The starting design is a nanobody against a YkgJ family cysteine cluster protein from Desulfovibrionaceae. Every structure and binding effect described here is computed, and none is measured.

Target: MTSSEERDATQAFLDSLPELESGESFRFSCHPGVRCFNACCSDLTMPLTPYDVLRLRRNLGMDSETFIAEHARVGQYPDTGFPLLHLRMSDHPLKLCPFVSDEGCTVYPDRSSACRTYPLGRATREDEDGNVVEQFFVVQEEHCRGFEETKAWTSATWLQDQGLEPYYRWNDAYMSLMARQRRTGTVLGPKHATMCLLAFYQLDRFADFVRGVHLFSRLDVDEARQERILADEEERLGFALEWAELVLFGDCATLRML

Starting design: QVQLQESGGGLVQAGGSLRLSCAASGRTSIIDEMGWYRQAPGKERELVATIRSTGTKYYADSVRGRFTIARDNAKNTVYLQMNSLNPEDTAVYYCNAAFQFQGMDELLDYWGQGTQVTVSS

Modelled complex:
């Protein structure tokens, strides 16, 4: 399909999805006793956000270089040049997810936001005050038998059960930064694209960069925060987003040059 | 689905003004950004101006200072006030509404059918 045909098909798919209103319930459960258990864990086009990769690397005990080499296809968003990673499927003829097993997902507690959100789809925007406004949809894959189960959910109870708050919080922050780049009308050049890949997807190497170039000597960051950034990858991701904003746009509300 | 209805195009003399309107209907609650693009004969479609639901605005350099974009969130309508028009502004002007569906590779959008703006010298 051409890029225009792919966009048209995606729009038609999204237009077909039932909306899920706040407080409205849906029935769903996926567990080993469901007929289709694990059937969706093959041949996926699954994006991995910076926070998805952070959680997966923690679960697997992998450095970023190894994780990317073994489990990711690295690309760029076409309209901004920001890094876009997808999970690499195995070479198996069925293109199985590398984390599927007879007993389920081997990284279940840290599975990607896409896997956690299913069977919901989520569209977002910001309101006039900058708060995220979201609309949920029900996405029913043809093979999925989880909708035959009796457990009822609202979007709120599903999100809580699936632990989606930190995923959405980090993912919305990443998308907001990318939206700022989109408004410039330009695509990141190779230097900045490489910097963003390092900062967002290679947090271990980003820490080495921060130490090696003495980055804090040029930034208004107190010592207690410096220690947290170097010790904790979630603190470091927050800093990485601020630093990238400062580098790309010359200003950041929460991070200043000395 | 989202439907976009443009109005306000036409013929105007150089130095004149026009006001374009675009009303969105349907599944409008998910629209993050609305804006205007234009396409002159033999040229690629180019961004003119956008406005987010937050009120944040962007203008292409070629129109900055001459065009003003505004949005009425209650009516789901975006306006483009075009002042000091010159013949180089002649194009079909398209309304665009864009939204972000999580897990997609790029923003998804809807387009109007376009309205002709012709600036005579």
């Amino acid at each position: 399909m051409t890029s225009s045909e792919e966009r048209d098909a995606t729009q038609a798919f999204l237009d077909s999805l039932p909306e899920l209103e706040s407080g409205e319930s849906f029935r769903f459960s996926c567990h080993p006793g469901v007929r289709c258990f694990n059937a969706c864990c093959s041949d996926l086009t699954m994006p991995l956000t910076p926070y998805d990769v952070l959680r997966l690397r923690r679960n697997l005990g992998m450095d970023s270089e190894t994780f990317i080499a073994e489990h990711a296809r690295v690309g760029q968003y076409p309209d901004t040049g920001f890094p876009l990673l997808h999970l690499r499927m195995s070479d198996h003829p069925l293109k199985l997810c590398p984390f599927v097993s007879d007993e389920g997902c081997t990284v279940y507690p840290d599975r990607s936001s896409a896997c956690r959100t299913y069977p919901l789809g989520r569209a977002t925007r910001e309101d006039e005050d900058g708060n995220v406004v979201e609309q949920f949809f029900v996405v029913q894959e043809e093979h999925c038998r989880g909708f035959e189960e009796t457990k009822a959910w609202t979007s709120a109870t599903w999100l809580q059960d699936q632990g989606l708050e930190p995923y959405y919080r980090w993912n919305d922050a990443y998308m907001s930064l990318m939206a700022r780049q989109r408004r410039t009308g330009t695509v990141l050049g190779p230097k900045h694209a490489t910097m963003c890949l390092l900062a967002f997807y290679q947090l271990d190497r980003f820490a080495d960069f921060v130490r090696g170039v003495h980055l804090f000597s040029r930034l208004d960051v107190d010592e207690a925060r410096q220690e947290r950034i170097l010790a904790d990858e979630e603190e470091r991701l927050g800093f990485a987003l601020e630093w990238a904003e400062l580098v790309l746009f010359g200003d950041c509300a929460t991070l200043r040059m000395l | 689905q989202v439907q976009l209805q443009e109005s306000g195009g036409g013929l105007v003399q150089a130095g004149g003004s026009l006001r374009l309107s675009c009303a969105a209907s349907g599944r409008t609650s998910i629209i993050d950004e609305m804006g205007w693009y234009r396409q002159a004969p033999g040229k690629e479609r180019e961004l003119v101006a956008t406005i987010r639901s937050t009120g944040t605005k962007y203008y292409a350099d070629s129109v900055r200072g001459r065009f003003t974009i505004a949005r009425d969130n209650a009516k789901n309508t975006v306006y483009l006030q075009m002042n000091s028009l010159n013949p180089e502004d002649t194009a079909v002007y398209y309304c665009n509404a864009a939204f972000q569906f999580q897990g997609m590779d790029e923003l998804l959008d809807y387009w109007g059918q376009g309205t002709q703006v012709t600036v005579s010298s």

Numbering runs sequentially along each chain, with no antibody scheme. The binder's CDR3 pairs backbone to backbone with the target strand at Arg122 and Thr124 and reaches the helices carrying Leu14 and Arg182. CDR1 lies against the target's Glu19 and Arg125, and CDR2 meets its Glu126 and Arg183. Swapped residues always belong to the binder, and the residues they touch to the target.

The first candidate has aspartate in place of Glu33, a CDR1 residue salt-bridged to Arg182, and leucine in place of Met104, which packs on Thr10 from CDR3. The pair is predicted to stabilize the complex and becomes the working design. Asp33 bridges to Arg183 instead, while Leu104 only grazes Thr10 and Pro47. The shorter acid may suit this basic patch, though neither swap is tested alone.

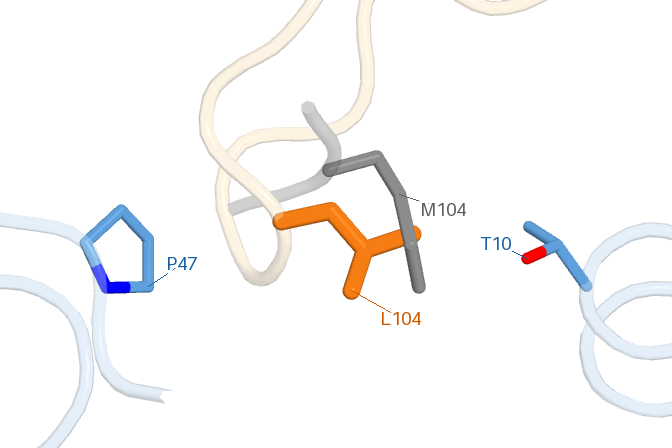
Leucine in place of Met104 near the target's Thr10 and Pro47, with the old side chain gray, the new one orange and target residues blue. Here and below, any dashes link polar atoms that lie close in one sampled model; the text goes by what most predictions agree on, which may be fewer bonds.

Next come leucine in place of Phe101 and isoleucine in place of Gln102. The phenylalanine nestles among Leu14, Leu17, Phe137 and the strand from Gly121 to Ala123; the glutamine pairs with the Arg122 backbone and hydrogen-bonds to Asp172. A large destabilization is predicted, and the swaps are dropped. No reliable pose emerges, perhaps because leucine underfills the pocket and isoleucine offers no polar side chain.

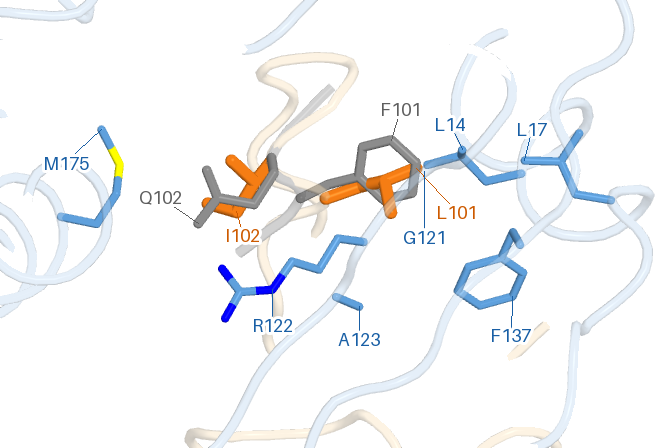
Swaps at 101 and 102, with the target's Leu14, Leu17, Arg122 and Phe137.

Phenylalanine goes in place of Ser29, whose backbone bonds to Arg125, and arginine in place of Gln100, which bonds to Thr124 and rests on Met175. This candidate is predicted to stabilize the complex greatly and is carried forward. Phe29 adds packing on Gln135. Arg100 keeps the backbone pairing and reaches Glu126 with a salt bridge and Ser176 with a hydrogen bond, which may outweigh its closeness to Arg183.

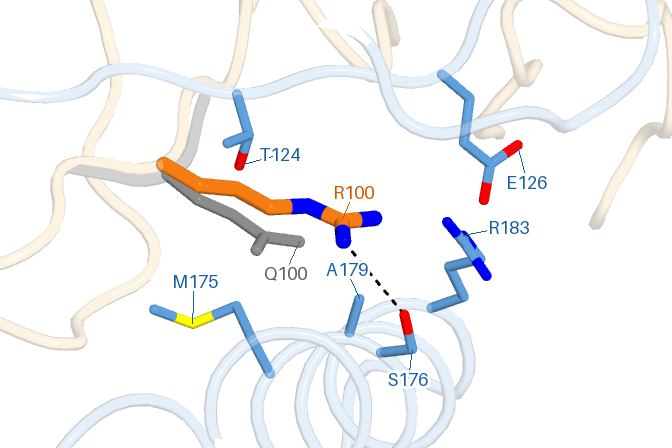
Arginine in place of Gln100, with the target's Thr124, Glu126, Met175, Ser176 and Arg183.

The following candidate puts arginine in place of Ser53, a CDR2 residue bonded to the Glu126 backbone, and phenylalanine in place of Leu107, which lies on Met175, Met178, Ala179 and Arg182. The prediction is a more stable complex, so both stay. Arg53 packs on Arg125 despite their like charges, and Phe107 covers the same helical patch as leucine. Larger side chains may bury more surface, but the contacts do not settle the cause.

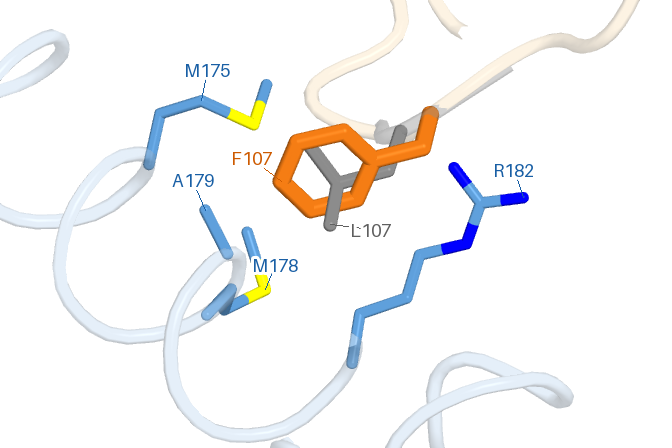
Phenylalanine in place of Leu107, against the target's Met175, Met178, Ala179 and Arg182.

Tyrosine in place of Arg27 is combined with leucine in place of Phe107 and methionine in place of Leu108. Arg27 bridges to Glu19, bonds to the Leu17 backbone and packs on Phe137; Phe107 covers the Met175 patch, and Leu108 skims the helix around Gln11. The set is predicted to destabilize the complex severely and is discarded. It yields no dependable pose. Leucine has already been accommodated at 107, so losing the Arg27 salt bridge is a plausible cause.

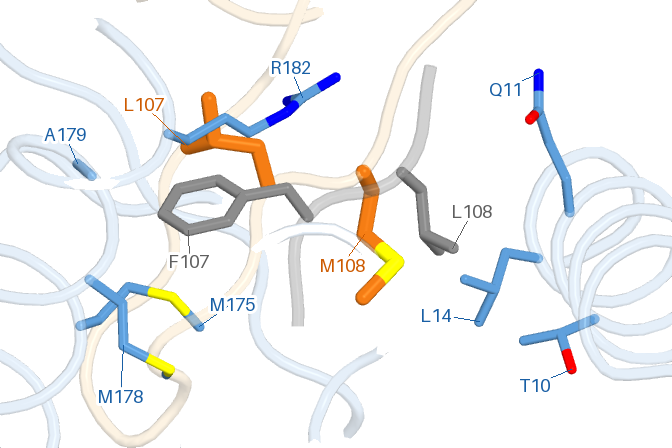
Swaps at 107 and 108, overlaid on the earlier pose near the target's Gln11, Leu14, Met175 and Arg182.

Serine returns in place of Phe29, which packs on Arg125 and Gln135. With it come threonine in place of Gly103, which hardly touches Pro47, and asparagine in place of Asp105, which packs on Tyr77 and bonds to it through the backbone. Together they are predicted to stabilize the complex, giving a new working design. Thr103 pairs with the Arg122 backbone and packs on Ala114, while Asn105 adds a side-chain bond to Tyr77 and meets Thr49 and Tyr174. Fuller strand pairing may explain the gain. Ser29 keeps its backbone bond, and the ring there appears dispensable.

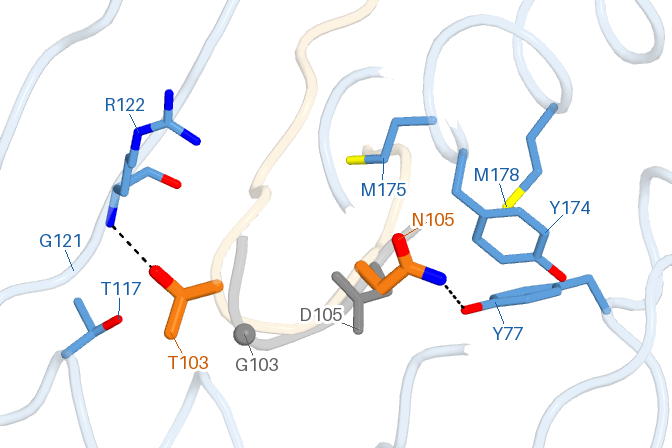
Swaps at 103 and 105, with the target's Tyr77, Arg122 and Tyr174.

Another candidate carries tyrosine in place of Arg100, now resting on Thr124 and Met175, and leucine in place of Asn105, the partner of Tyr77. It is predicted to destabilize the complex and is set aside. Both backbone bonds survive and Leu105 packs on Pro47 and Thr49, but the side-chain bond to Tyr77 goes. So does the positive charge at 100, which may matter near the target's acidic residues.

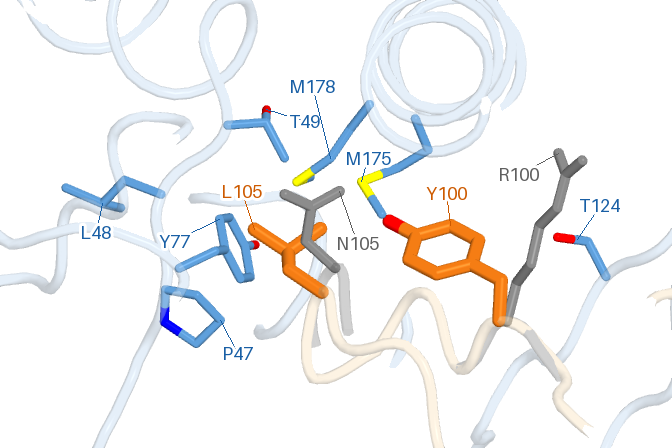
Swaps at 100 and 105, with the target's Pro47, Thr49, Tyr77, Thr124 and Met175.

Lysine in place of Asp32 is paired with leucine in place of Asp109. Asp32 packs on Arg125 and bonds to the Glu126 backbone; Asp109 bridges to Arg182 and bonds to Gln11 through its backbone. The computed effect is strongly destabilizing, and neither is kept. No trustworthy pose is found. Removing acids beside target arginines, and putting a positive charge near Arg125, probably spoils the charge match.

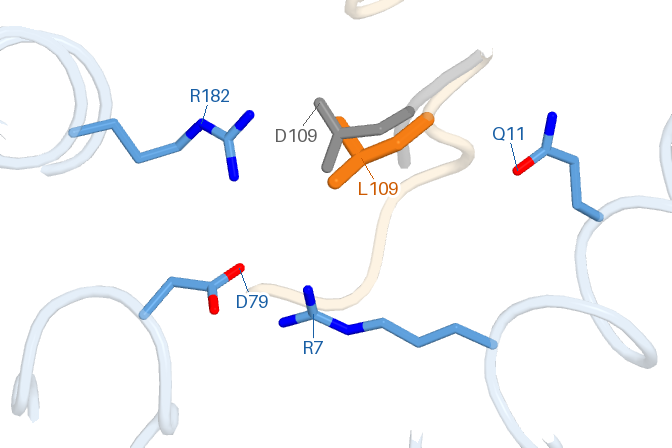
Leucine in place of Asp109, overlaid on the earlier pose with the target's Arg7, Gln11, Asp79 and Arg182.

Aspartate then goes in place of Ile30, which packs on Gln135, and glutamate in place of Arg100, beside Thr124 and Met175. These swaps are predicted to destabilize the complex sharply and are rejected. Asp30 sits near Glu19 and Glu100 near Asp172, so repulsion is a likely cause at either site.

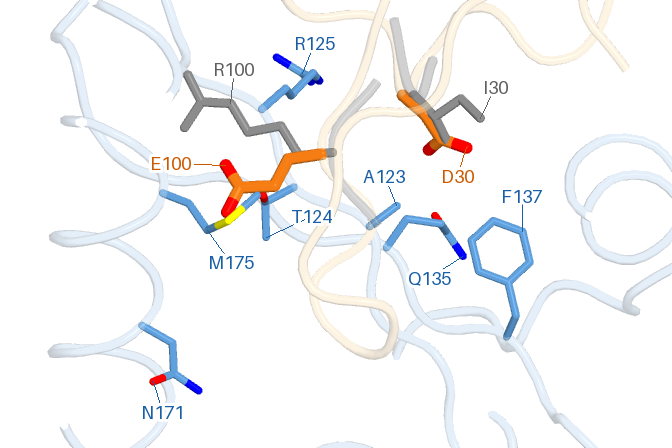
Swaps at 30 and 100, with the target's Thr124, Gln135, Phe137 and Met175.

The next pair is asparagine in place of Asp32, on Arg125 and Glu126, and aspartate in place of Gln102, which bonds to Arg122 and packs on Tyr168 and Met175. A less stable complex is predicted, and the working design stands. Asn32 keeps the packing and hydrogen bond. Asp102 gains a salt bridge to Arg122, but leaves Tyr168 and Met175 and lies close to Asp172, costs that may exceed the bridge's worth.

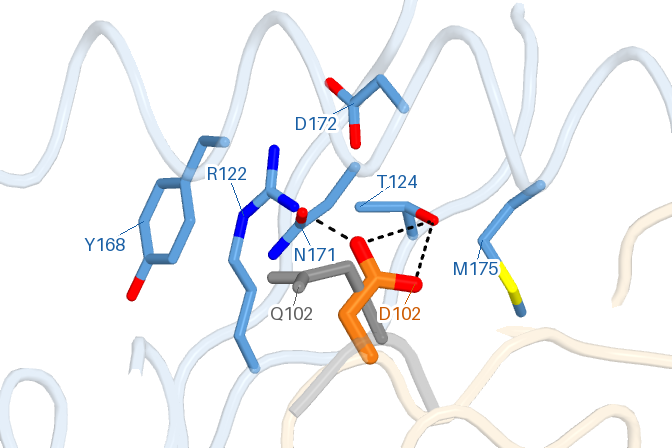
Aspartate in place of Gln102, with the target's Arg122, Thr124, Tyr168, Asp172 and Met175.

Threonine in place of Ser29, the backbone partner of Arg125, accompanies tyrosine in place of Arg100, on Thr124 and Met175. The candidate is predicted to destabilize the complex greatly and is dropped. Both positions keep their backbone bonds, but the binder's Asp32 loses its bond to Glu126. Tyrosine at 100 again coincides with a setback, although the contacts do not explain its size.

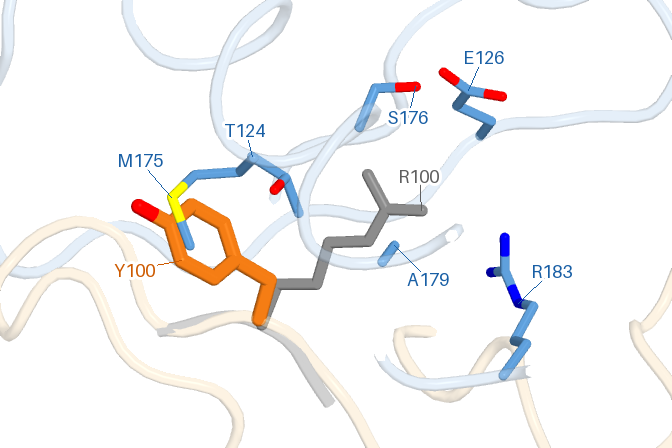
Tyrosine in place of Arg100, with the target's Thr124, Glu126, Met175 and Arg183.

Leucine in place of Asn105, which touches Thr49, Tyr77 and Tyr174, is now tried with lysine in place of Glu106, which only brushes the target. Predicted stability is essentially unchanged, and the swaps are not adopted. Lys106 stays peripheral, while Leu105 spreads onto Pro47, Met175 and Met178, perhaps trading a hydrogen bond for packing. This suggests that Tyr100 was the liability when it accompanied Leu105.

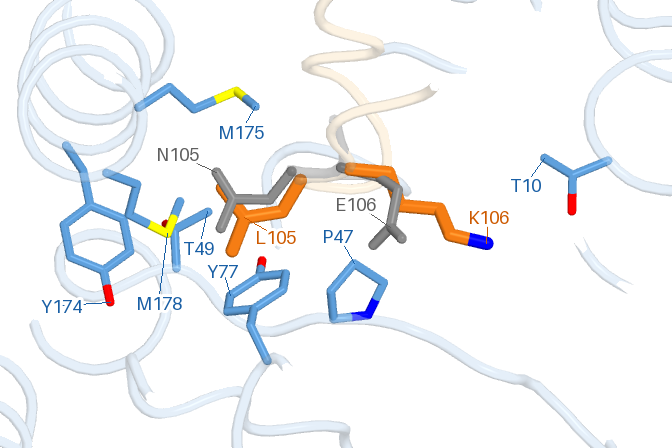
Swaps at 105 and 106, with the target's Thr10, Pro47, Tyr77, Tyr174 and Met178.

Tryptophan goes in place of Phe99, which packs on Leu14 and Ala123, and methionine in place of Arg100, on Thr124 and Met175. The pair is predicted to destabilize the complex and is left behind. Trp99 exchanges Leu14 for Phe137. Met100 preserves arginine's packing, hinting that charge matters there, though the bulkier ring could also be responsible.

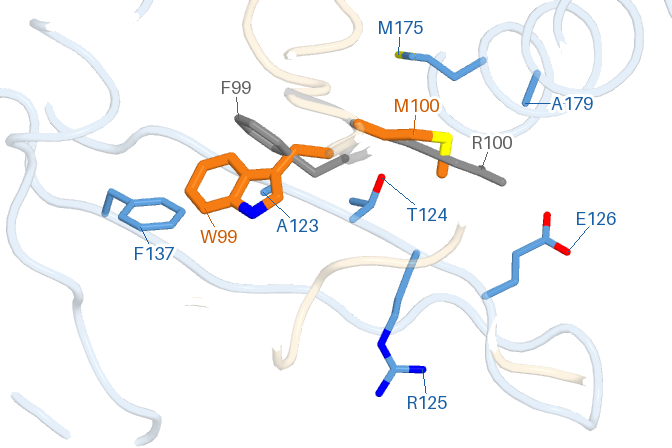
Swaps at 99 and 100, with the target's Ala123, Thr124, Phe137 and Met175.

Threonine in place of Leu108, which skims Thr10, Gln11 and Leu14, joins serine in place of Tyr110, which packs on Gln11 and hydrogen-bonds to Asp15. The prediction shows little change in stability, so the working design remains. Ser110 loses Asp15 while Thr108 gains a bond to Gln11, and the two effects may cancel.

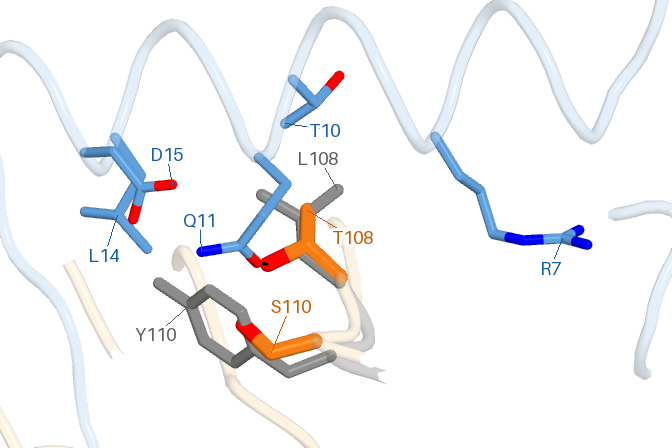
Swaps at 108 and 110, with the target's Thr10, Gln11, Leu14 and Asp15.

Proline in place of Phe107, on the Met175 patch, comes with threonine in place of Leu108, lightly touching the Gln11 helix. This is predicted to destabilize the complex and is not kept. Neither new residue holds a lasting contact. Since Thr108 was tolerated before, proline is the likelier cause, uncovering the patch and perhaps bending the loop.

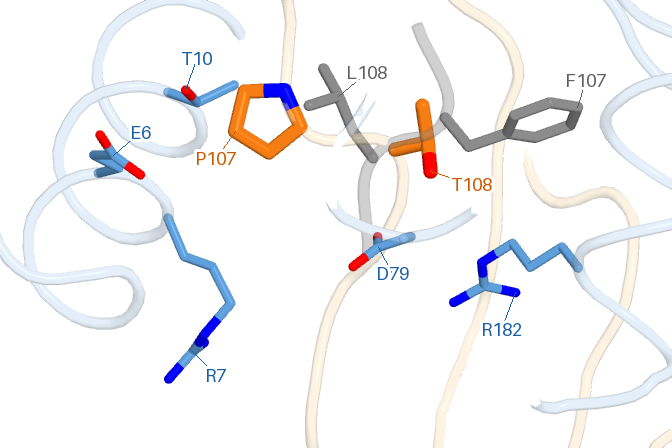
Swaps at 107 and 108, with the old binder overlaid on the new pose near the target's Arg7, Thr10, Asp79 and Arg182.

Lysine goes in place of Arg53, which lies against Arg125, and leucine in place of Phe107, on the Met175 patch. The complex is predicted to be about as stable as before, and the working design is retained. Lys53 shifts onto Asp127 and Glu128, and Leu107 covers the same residues as the ring, suggesting that either hydrophobic side chain serves.

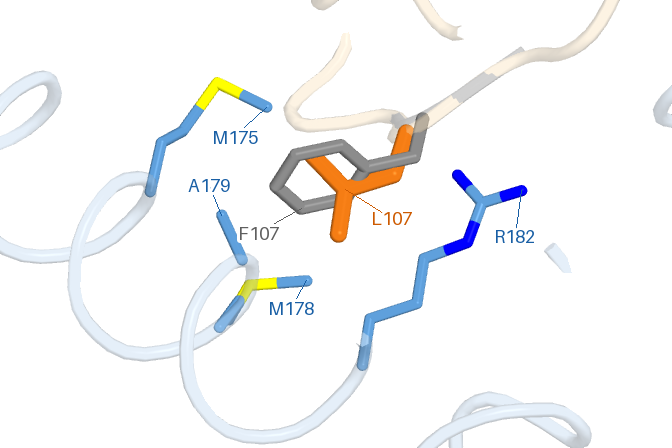
Leucine in place of Phe107, against the target's Met175, Met178, Ala179 and Arg182.

The best design overall is the candidate that introduced Thr103 and Asn105. It also carries Asp33, Arg53, Arg100, Leu104 and Phe107, with Ser29 restored. Its interface is modelled with confidence, and it is predicted to form a far more stable complex than the start.

Final design: QVQLQESGGGLVQAGGSLRLSCAASGRTSIIDDMGWYRQAPGKERELVATIRRTGTKYYADSVRGRFTIARDNAKNTVYLQMNSLNPEDTAVYYCNAAFRFQTLNEFLDYWGQGTQVTVSS

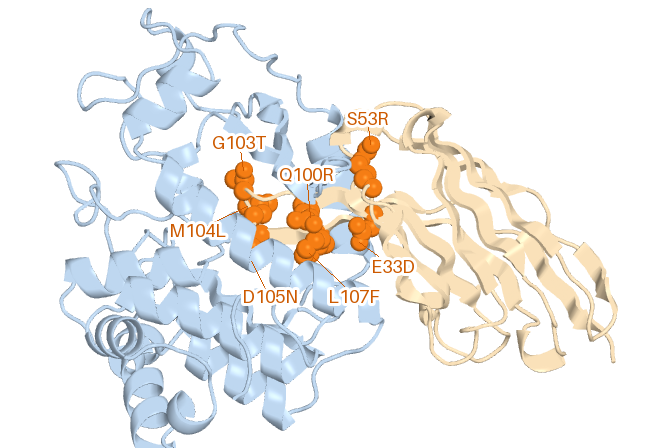
The whole final complex, with the target pale blue, the binder pale orange and side chains that differ from the start as orange spheres.

The predictions favor a binder whose residues 100 to 103 run along the target strand at Arg122 and Thr124, with arginine at 100, phenylalanine at 101, neutral glutamine at 102 and threonine at 103. They favor leucine or phenylalanine at 107 for the target's Met175 helix, and charges that complement the rim: Arg27 for the target's Glu19, and aspartates at 32, 33 and 109 for its Arg125, Arg183 and Arg182. Binder positions 53, 105, 106, 108 and 110 appear more permissive. Because the swaps came in groups, these single-position preferences are inferences. The changes to avoid, on these predictions, are replacing Arg100, shrinking Phe101, putting proline at 107, stripping the rim's salt bridges and placing acids near the target's Glu19 or Asp172.